Designing a minibinder against cingulin

Target, cingulin from Streptococcus: MGKLDSNEDKLSNSKRDLEKLEDDYHHKTMAISNKFFELEDKRTEFETMLQETYEATSYNLRQDENINEESFMTMNHIIDAFQSDFDTEYTKEKRRLTALEEETNQKYSKKRQLLEEKIDHLMSERRDYGNPW

Starting minibinder: STILEKLKEALERVKELKAAGKGGKRSLEAAEILLKAAIKVAEEKGIDIDIDEEIEEDEDEDEDELELKGAKIWLKKVYRLVIALPDFYEEAQ

Predicted starting complex, target first:
């Protein structure tokens, strides 16, 4: 019967570990989801700022007596440069978050499976100890 | 801080990043061009507003007042766009 007490301690600890695993997984997935939302918000904010700067620059260029095609080409080059570099960074971060999410899911699945197998084993042993038949 | 001070600070930061070979080279070069133009406009027009200063609408504004108001709005939008560059302010976040 001393083995039954040790088994109950191991079973209790394993169930606590499973609860911790679920909590950790939930926090990680929520954090990743928040990062995706933040990324999309930054994208929307940047596109708005870029459009507003383009409009304000166009307005000020039309006030210039020396307005010409070269001035507008320079403005378009500037806008394209900002857009291009932002799109590169956006794509990098989106890929990073996607990979992080995949890794998180895979690690969770493996850890949960191992804990469930341990709990099943301990419950099977407990049944053998506590059952005279 | 005034918008002129902020624009000059941003220009110096862009120059530092370019010299270090860090970040998006095209956007940093574009930012330098844009900031130099904004600083020139601010100095030529004598614009020395606080960056947080509201730009009020006034029904009786003449053409010169509207041009100055447009320049003030433009300067603030340029600054806001440049500091939003991921490479420029990555450490500030």
């Amino acid at each position: 019967m001393g083995k039954l007490d040790s088994n109950e301690d191991k079973l209790s600890n394993s169930k606590r570990d499973l609860e911790k695993l679920e909590d950790d997984y939930h926090h990680k997935t929520m954090a990743i989801s928040n990062k995706f939302f933040e990324l999309e918000d930054k994208r929307t904010e940047f596109e708005t700022m870029l459009q507003e700067t383009y409009e304000a620059t166009s307005y000020n260029l039309r006030q210039d007596e020396n307005i010409n095609e070269e001035s507008f080409m320079t403005m378009n080059h500037i806008i394209d440069a900002f857009q291009s570099d932002f799109d590169t960074e956006y794509t990098k971060e989106k890929r990073r978050l996607t990979a992080l999410e995949e890794e998180t899911n895979q690690k969770y699945s493996k850890k949960r499976q191992l804990l469930e197998e341990k709990i099943d084993h301990l419950m099977s042993e407990r049944r053998d100890y506590g059952n005279p038949w | 801080s005034t918008i002129l001070e902020k624009l000059k600070e941003a220009l110096e930061r862009v120059k530092e990043l370019k010299a270090a070979g860090k970040g998006g080279k095209r956007s940093l070069e574009a930012a330098e061009i844009l900031l130099k133009a904004a600083i020139k406009v601010a100095e030529e027009k004598g614009i020395d507003i606080d960056i947080d200063e509201e730009i009020e609408e006034d029904e009786d504004e003449d053409e010169d007042e509207l041009e100055l108001k447009g320049a003030k709005i433009w300067l603030k939008k340029v600054y806001r766009l440049v500091i939003a560059l991921p490479d420029f302010y990555e450490e500030a976040q």

The site is a helical surface where the target's hydrophobic F46, M49, L50, I78 and F82 lie near its acidic E52 and D85. The 93-residue binder meets it with its second and third helices. All structures and binding outcomes here are computed predictions, not measurements. Each trial mutates the best design so far, the incumbent, and is compared with it.

1. What does S27K/K77A do, given that binder S27 touches target F82 and hydrogen-bonds to D85, while binder K77 forms a salt bridge with target E52? It underperforms badly in silico, with no reliable binding arrangement. Disturbing polar links to both acids may be the cause.

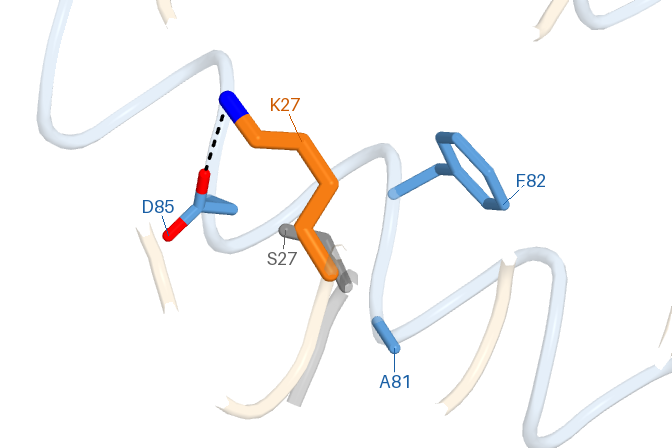
S27K near target A81, F82 and D85, with the old side chain gray, the new one orange and target residues blue. Only one of the repeated predictions is pictured each time, with dashes for its possible hydrogen bonds; the text counts only contacts that most of the models share.

2. How does G24S/P86A fare, when the binder's loop residue G24 only grazes target D85 and its P86, in helix 3, makes no lasting contact? The pair is computed to be strongly unfavorable, and its placement is uncertain. Contacts do not explain this, though replacing glycine or proline can alter backbone shape.

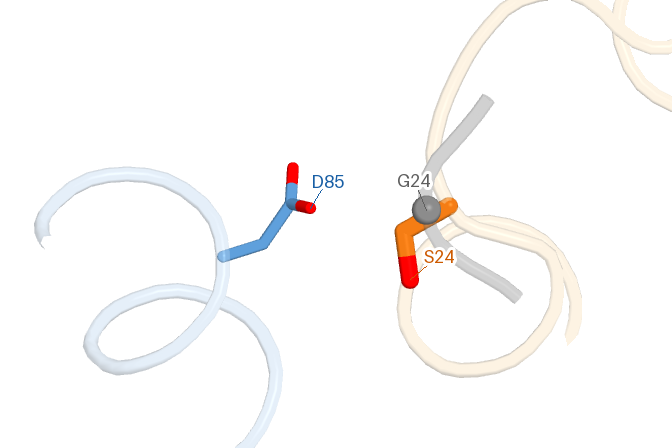
G24S beside target D85.

3. Binder R26, in helix 2, rests against target A81, so what follows from R26W? The variant underperforms in silico and cannot be placed with confidence. A bulky, uncharged ring may suit the neighborhood of target D80 and D85 less well than flexible, positive arginine.

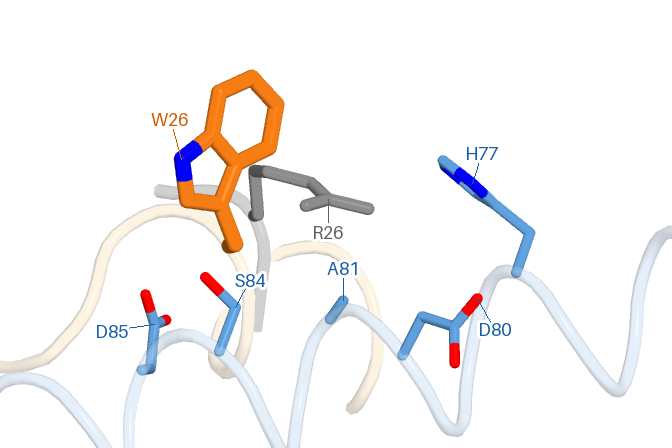
R26W with target H77, D80, A81, S84 and D85.

4. What about S27E/L85F, which changes the serine bonded to target D85 and a helix 3 leucine lying against target F82? It underperforms by a wide margin in silico, leaving no dependable complex. Glutamate could repel the aspartate, and phenylalanine could crowd the target's ring.

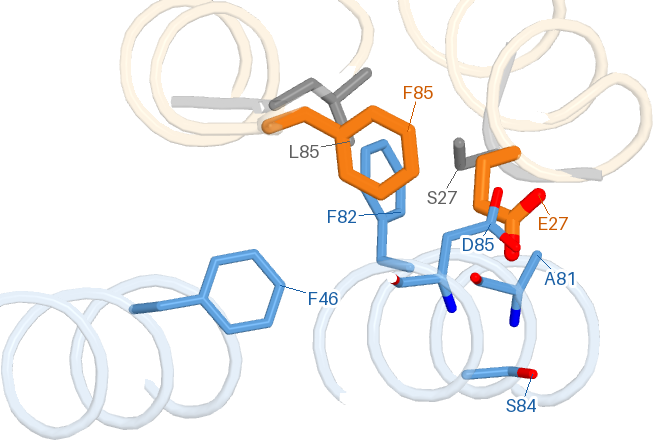
S27E/L85F laid onto the earlier design's pose, near target F46, F82 and D85.

5. In helix 2, binder A30 sits against target I78 and F82, and binder I33 brushes target I78; what happens with A30L/I33L? The computed result is very unfavorable, and the binder's position is unresolved. Leucine may be too large for the alanine's space, although neither mutation is tested alone.

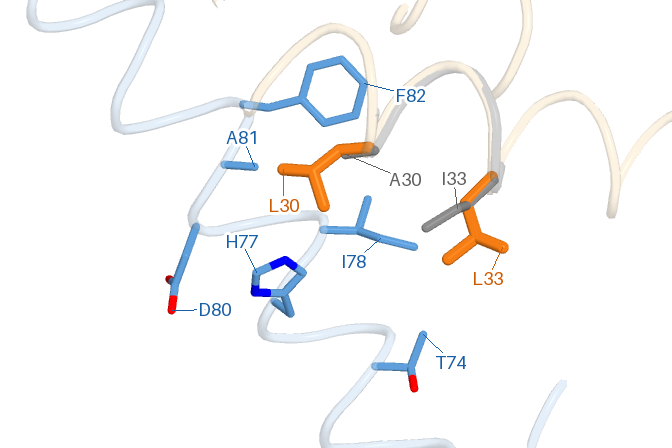
A30L/I33L laid onto the earlier design's pose, near target I78, A81 and F82.

6. How does A30L/L85N compare, given that both original residues touch target F82? This pair also underperforms heavily in silico, without a trustworthy fit. Crowding at binder position 30 remains plausible, but so does the cost of putting polar asparagine against an aromatic ring.

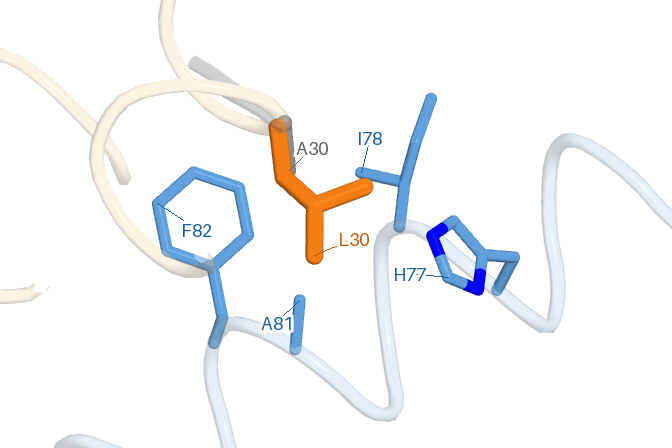
A30L laid onto the earlier design's pose, with target H77, I78, A81 and F82.

7. Binder L81 nestles among target F46, M49, L50, T53 and F82, and binder A84 meets target M49, so what does L81M/A84L bring? It is computed to be unfavorable, with no clear bound arrangement. Both replacements are hydrophobic, which suggests that shape and size matter here too.

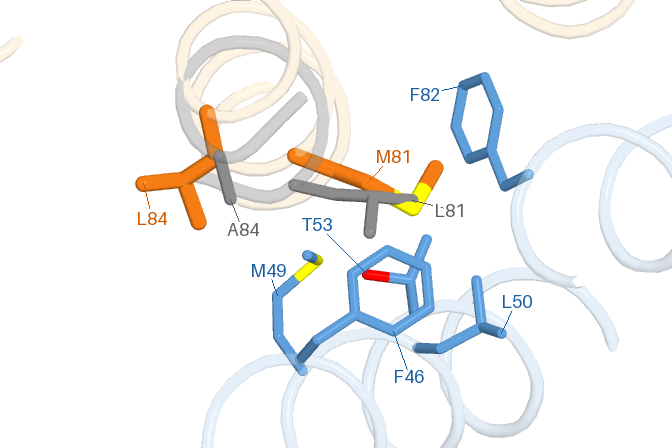
L81M/A84L among target F46, M49, L50, T53 and F82.

8. What comes of A31M/W74S, where the alanine touches target F82 and the tryptophan covers target A56, T57 and N60, hydrogen-bonding to T57? In silico it greatly underperforms, and its contacts cannot be assigned reliably. Serine cannot cover the tryptophan's surface, and methionine may overfill the alanine's place; either could be responsible.

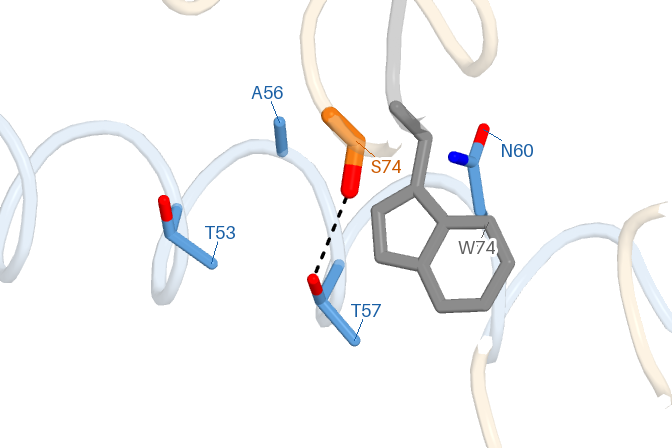
W74S facing target T53, A56, T57 and N60.

9. Binder K22 lies in a loop without persistent target contact; what is the effect of K22I? It comes out about level in silico, so the starting design remains the incumbent. Binder R26 gains a salt bridge with target D80, but the isoleucine stays out of the interface, which probably explains the tie.

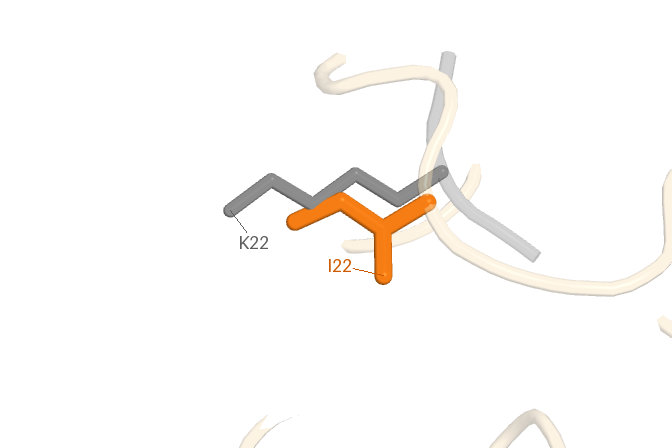
K22I, with no target residue close enough to draw.

10. What if L81R puts arginine where leucine meets target F46, M49, L50, T53 and F82? This mutation is computed to be highly unfavorable, and no convincing complex forms. The likely reason is the cost of burying a charge among mostly hydrophobic side chains.

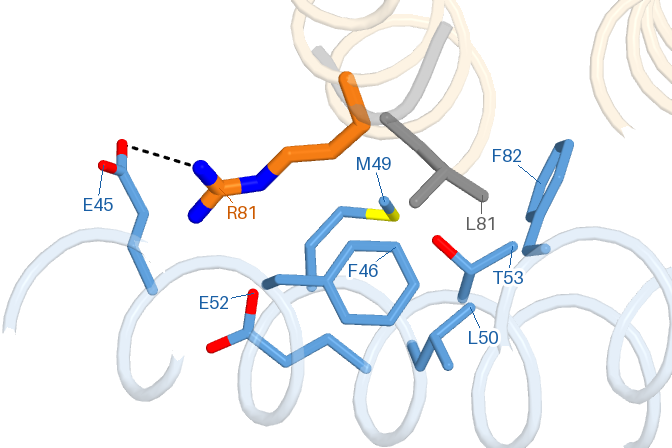
L81R amid target F46, M49, L50, E52, T53 and F82.

11. Binder L34 skims target I78 and F82, while binder R80 lies on target M49 and pairs with E52; how does L34K/R80A do? It underperforms severely in silico, with its placement in doubt. The lost salt bridge, the new charge near hydrophobic residues, or both may account for that.

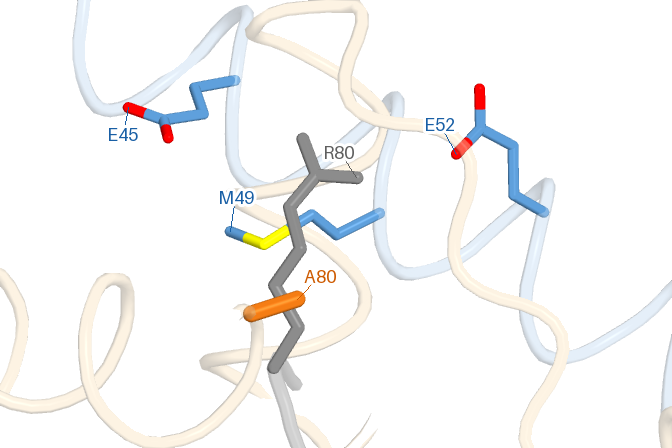
R80A laid onto the earlier design's pose, near target E45, M49 and E52.

12. Neither I83 nor Y89, in the binder's third helix, keeps a contact with the target, so what does I83T/Y89F do? It outperforms the incumbent in silico, and both mutations carry forward. Binder T83 remains uninvolved, but F89 now lies against target D85, F86 and E89. Binder I33 and F88 gain contact with target I78 and E45, respectively, and binder G70 makes a backbone hydrogen bond to target N60. Losing the hydroxyl may help the ring settle, though the two mutations cannot be separated.

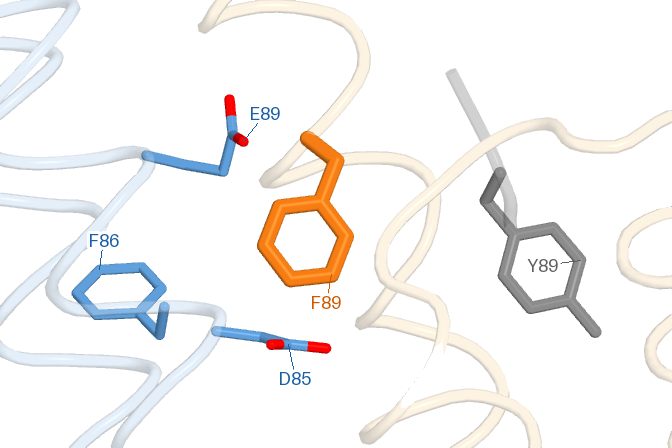
Y89F with target D85, F86 and E89, the old binder laid onto the new pose.

13. What does K77R/E91N do to a design whose K77 and E91 form salt bridges with target E52 and K42, respectively? The computed outcome is essentially unchanged, and the incumbent stays. Binder R77 touches target E52, hydrogen-bonds to its backbone and makes a backbone hydrogen bond with target T53. Binder N91 disengages, and binder A92 leaves target E89. Gains and losses may cancel.

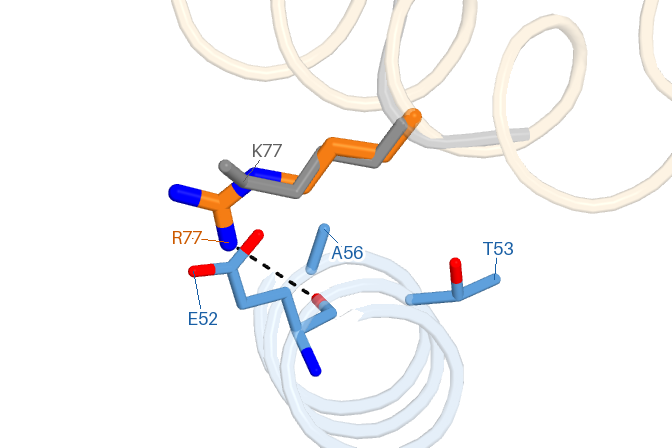
K77R beside target E52, T53 and A56.

14. Binder L81 now touches target M49, L50, T53 and F82, and binder L85 shares that F82; how does L81V/L85A turn out? The prediction is sharply unfavorable, with no settled binding mode. Shorter side chains probably leave the hydrophobic center underfilled.

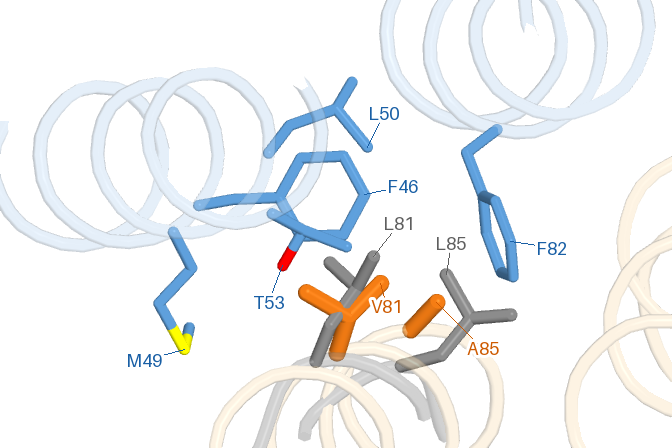
L81V/L85A with target F46, M49, L50, T53 and F82.

15. What follows from K77M/F88E, when the lysine pairs with target E52 and the phenylalanine contacts target K42, E45, F46, M49 and F86? The variant underperforms in silico. Binder M77 still touches target E52 but cannot form the salt bridge, and binder E88 only grazes target K42. Binder A31, I33 and F89 also lose contacts. Losing the charge pair and the aromatic packing could each contribute.

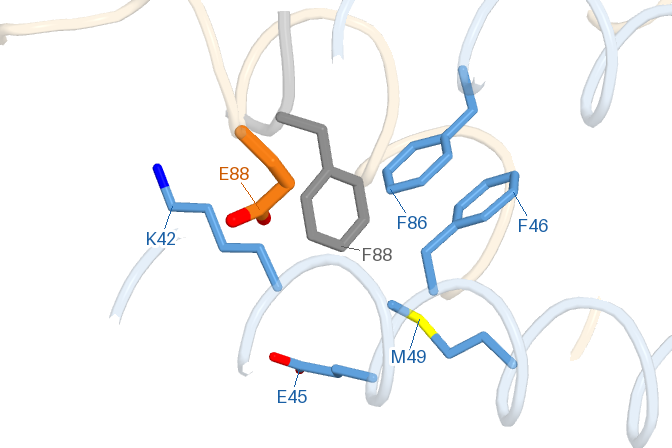
F88E near target K42, E45, F46, M49 and F86.

16. Binder P86 sits in helix 3 with no regular target partner; what does P86V change? It is computed to be favorable and joins the incumbent. Valine has no partner either, but binder L81 and L85 now reach target F46, and binder V82 meets target F82. The contacts that binder I33, G70 and F88 gained in trial 12 disappear. Valine may reshape the helix by restoring a backbone hydrogen bond donor. Alanine would restore it too, so trial 2 may reflect G24S, the different background, or a need for valine's bulk.

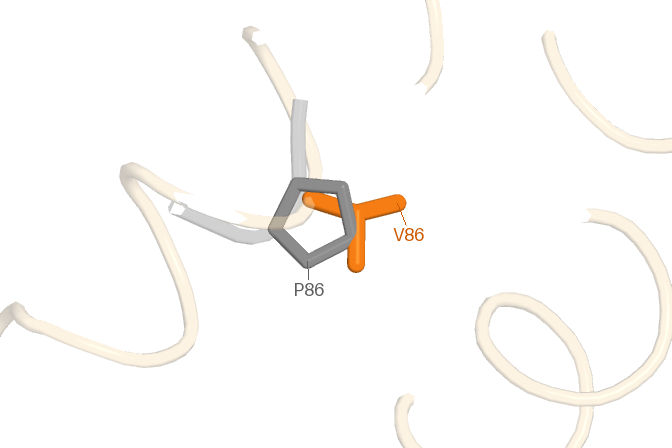
P86V, with no target residue near enough to draw.

17. With binder I33 again only brushing target I78, and binder A84 against target M49, how does I33R/A84S fare? It underperforms greatly in silico. Binder R33 grazes target T74, S84 keeps the alanine's contact, and binder L85 adds target F86. These small shifts do not explain so large a drop, though polar groups may be costly beside this hydrophobic surface.

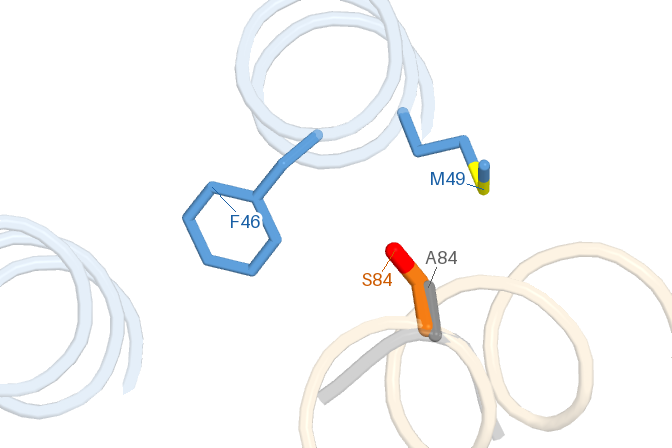
A84S next to target F46 and M49.

18. What does K22I/E91Y do, replacing the unengaged loop lysine and the glutamate that bridges to target K42? It outperforms the incumbent in silico and takes its place. Binder I22 remains free, while Y91 lies against target K35, E38, L39, K42 and E93 and hydrogen-bonds to the backbone of K35. Binder S27 loses its contact with target F82. Since K22I alone is neutral in the starting design, the tyrosine's broad contact is the likelier cause.

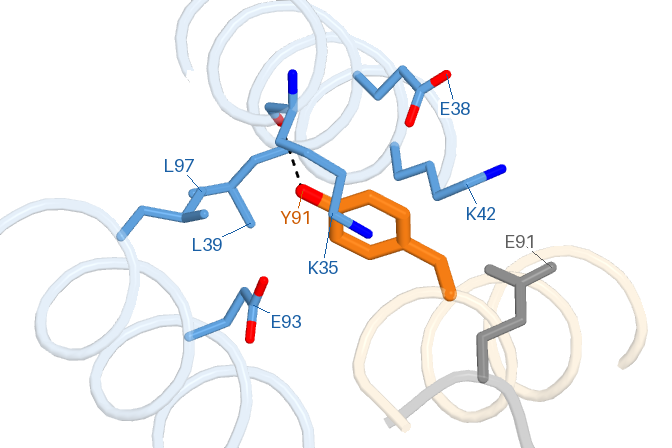
E91Y with target K35, E38, L39, K42, E93 and L97.

The best design carries K22I/I83T/P86V/Y89F/E91Y and far outperforms the start in silico, with a confidently predicted interface.

Final sequence: STILEKLKEALERVKELKAAGIGGKRSLEAAEILLKAAIKVAEEKGIDIDIDEEIEEDEDEDEDELELKGAKIWLKKVYRLVTALVDFFEYAQ

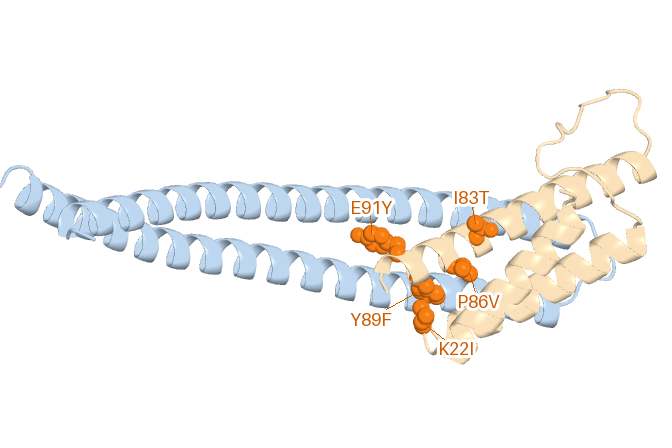
The whole final complex, with the target pale blue, the binder pale orange and side chains that differ from the start as orange spheres.

The predictions favor a closely fitted hydrophobic center: leucines at binder positions 81 and 85 against target F46 and F82, flanked by small alanines at 30, 31 and 84. Around it, the best design keeps binder R26 and S27 for target D80 and D85, binder W74 for target T57, and a positive side chain at 77 for target E52. Many of these positions change only in pairs, so their individual needs are inferred.

Toward the end of helix 3, the predictions favor valine over proline at binder position 86, and aromatic residues at 88, 89 and 91 that extend the interface toward target L39, F86 and E89. They argue against charging or shrinking the central leucines and, more tentatively, against enlarging the alanines, adding polar groups beside the hydrophobic patch, or removing the partners of the target's acids.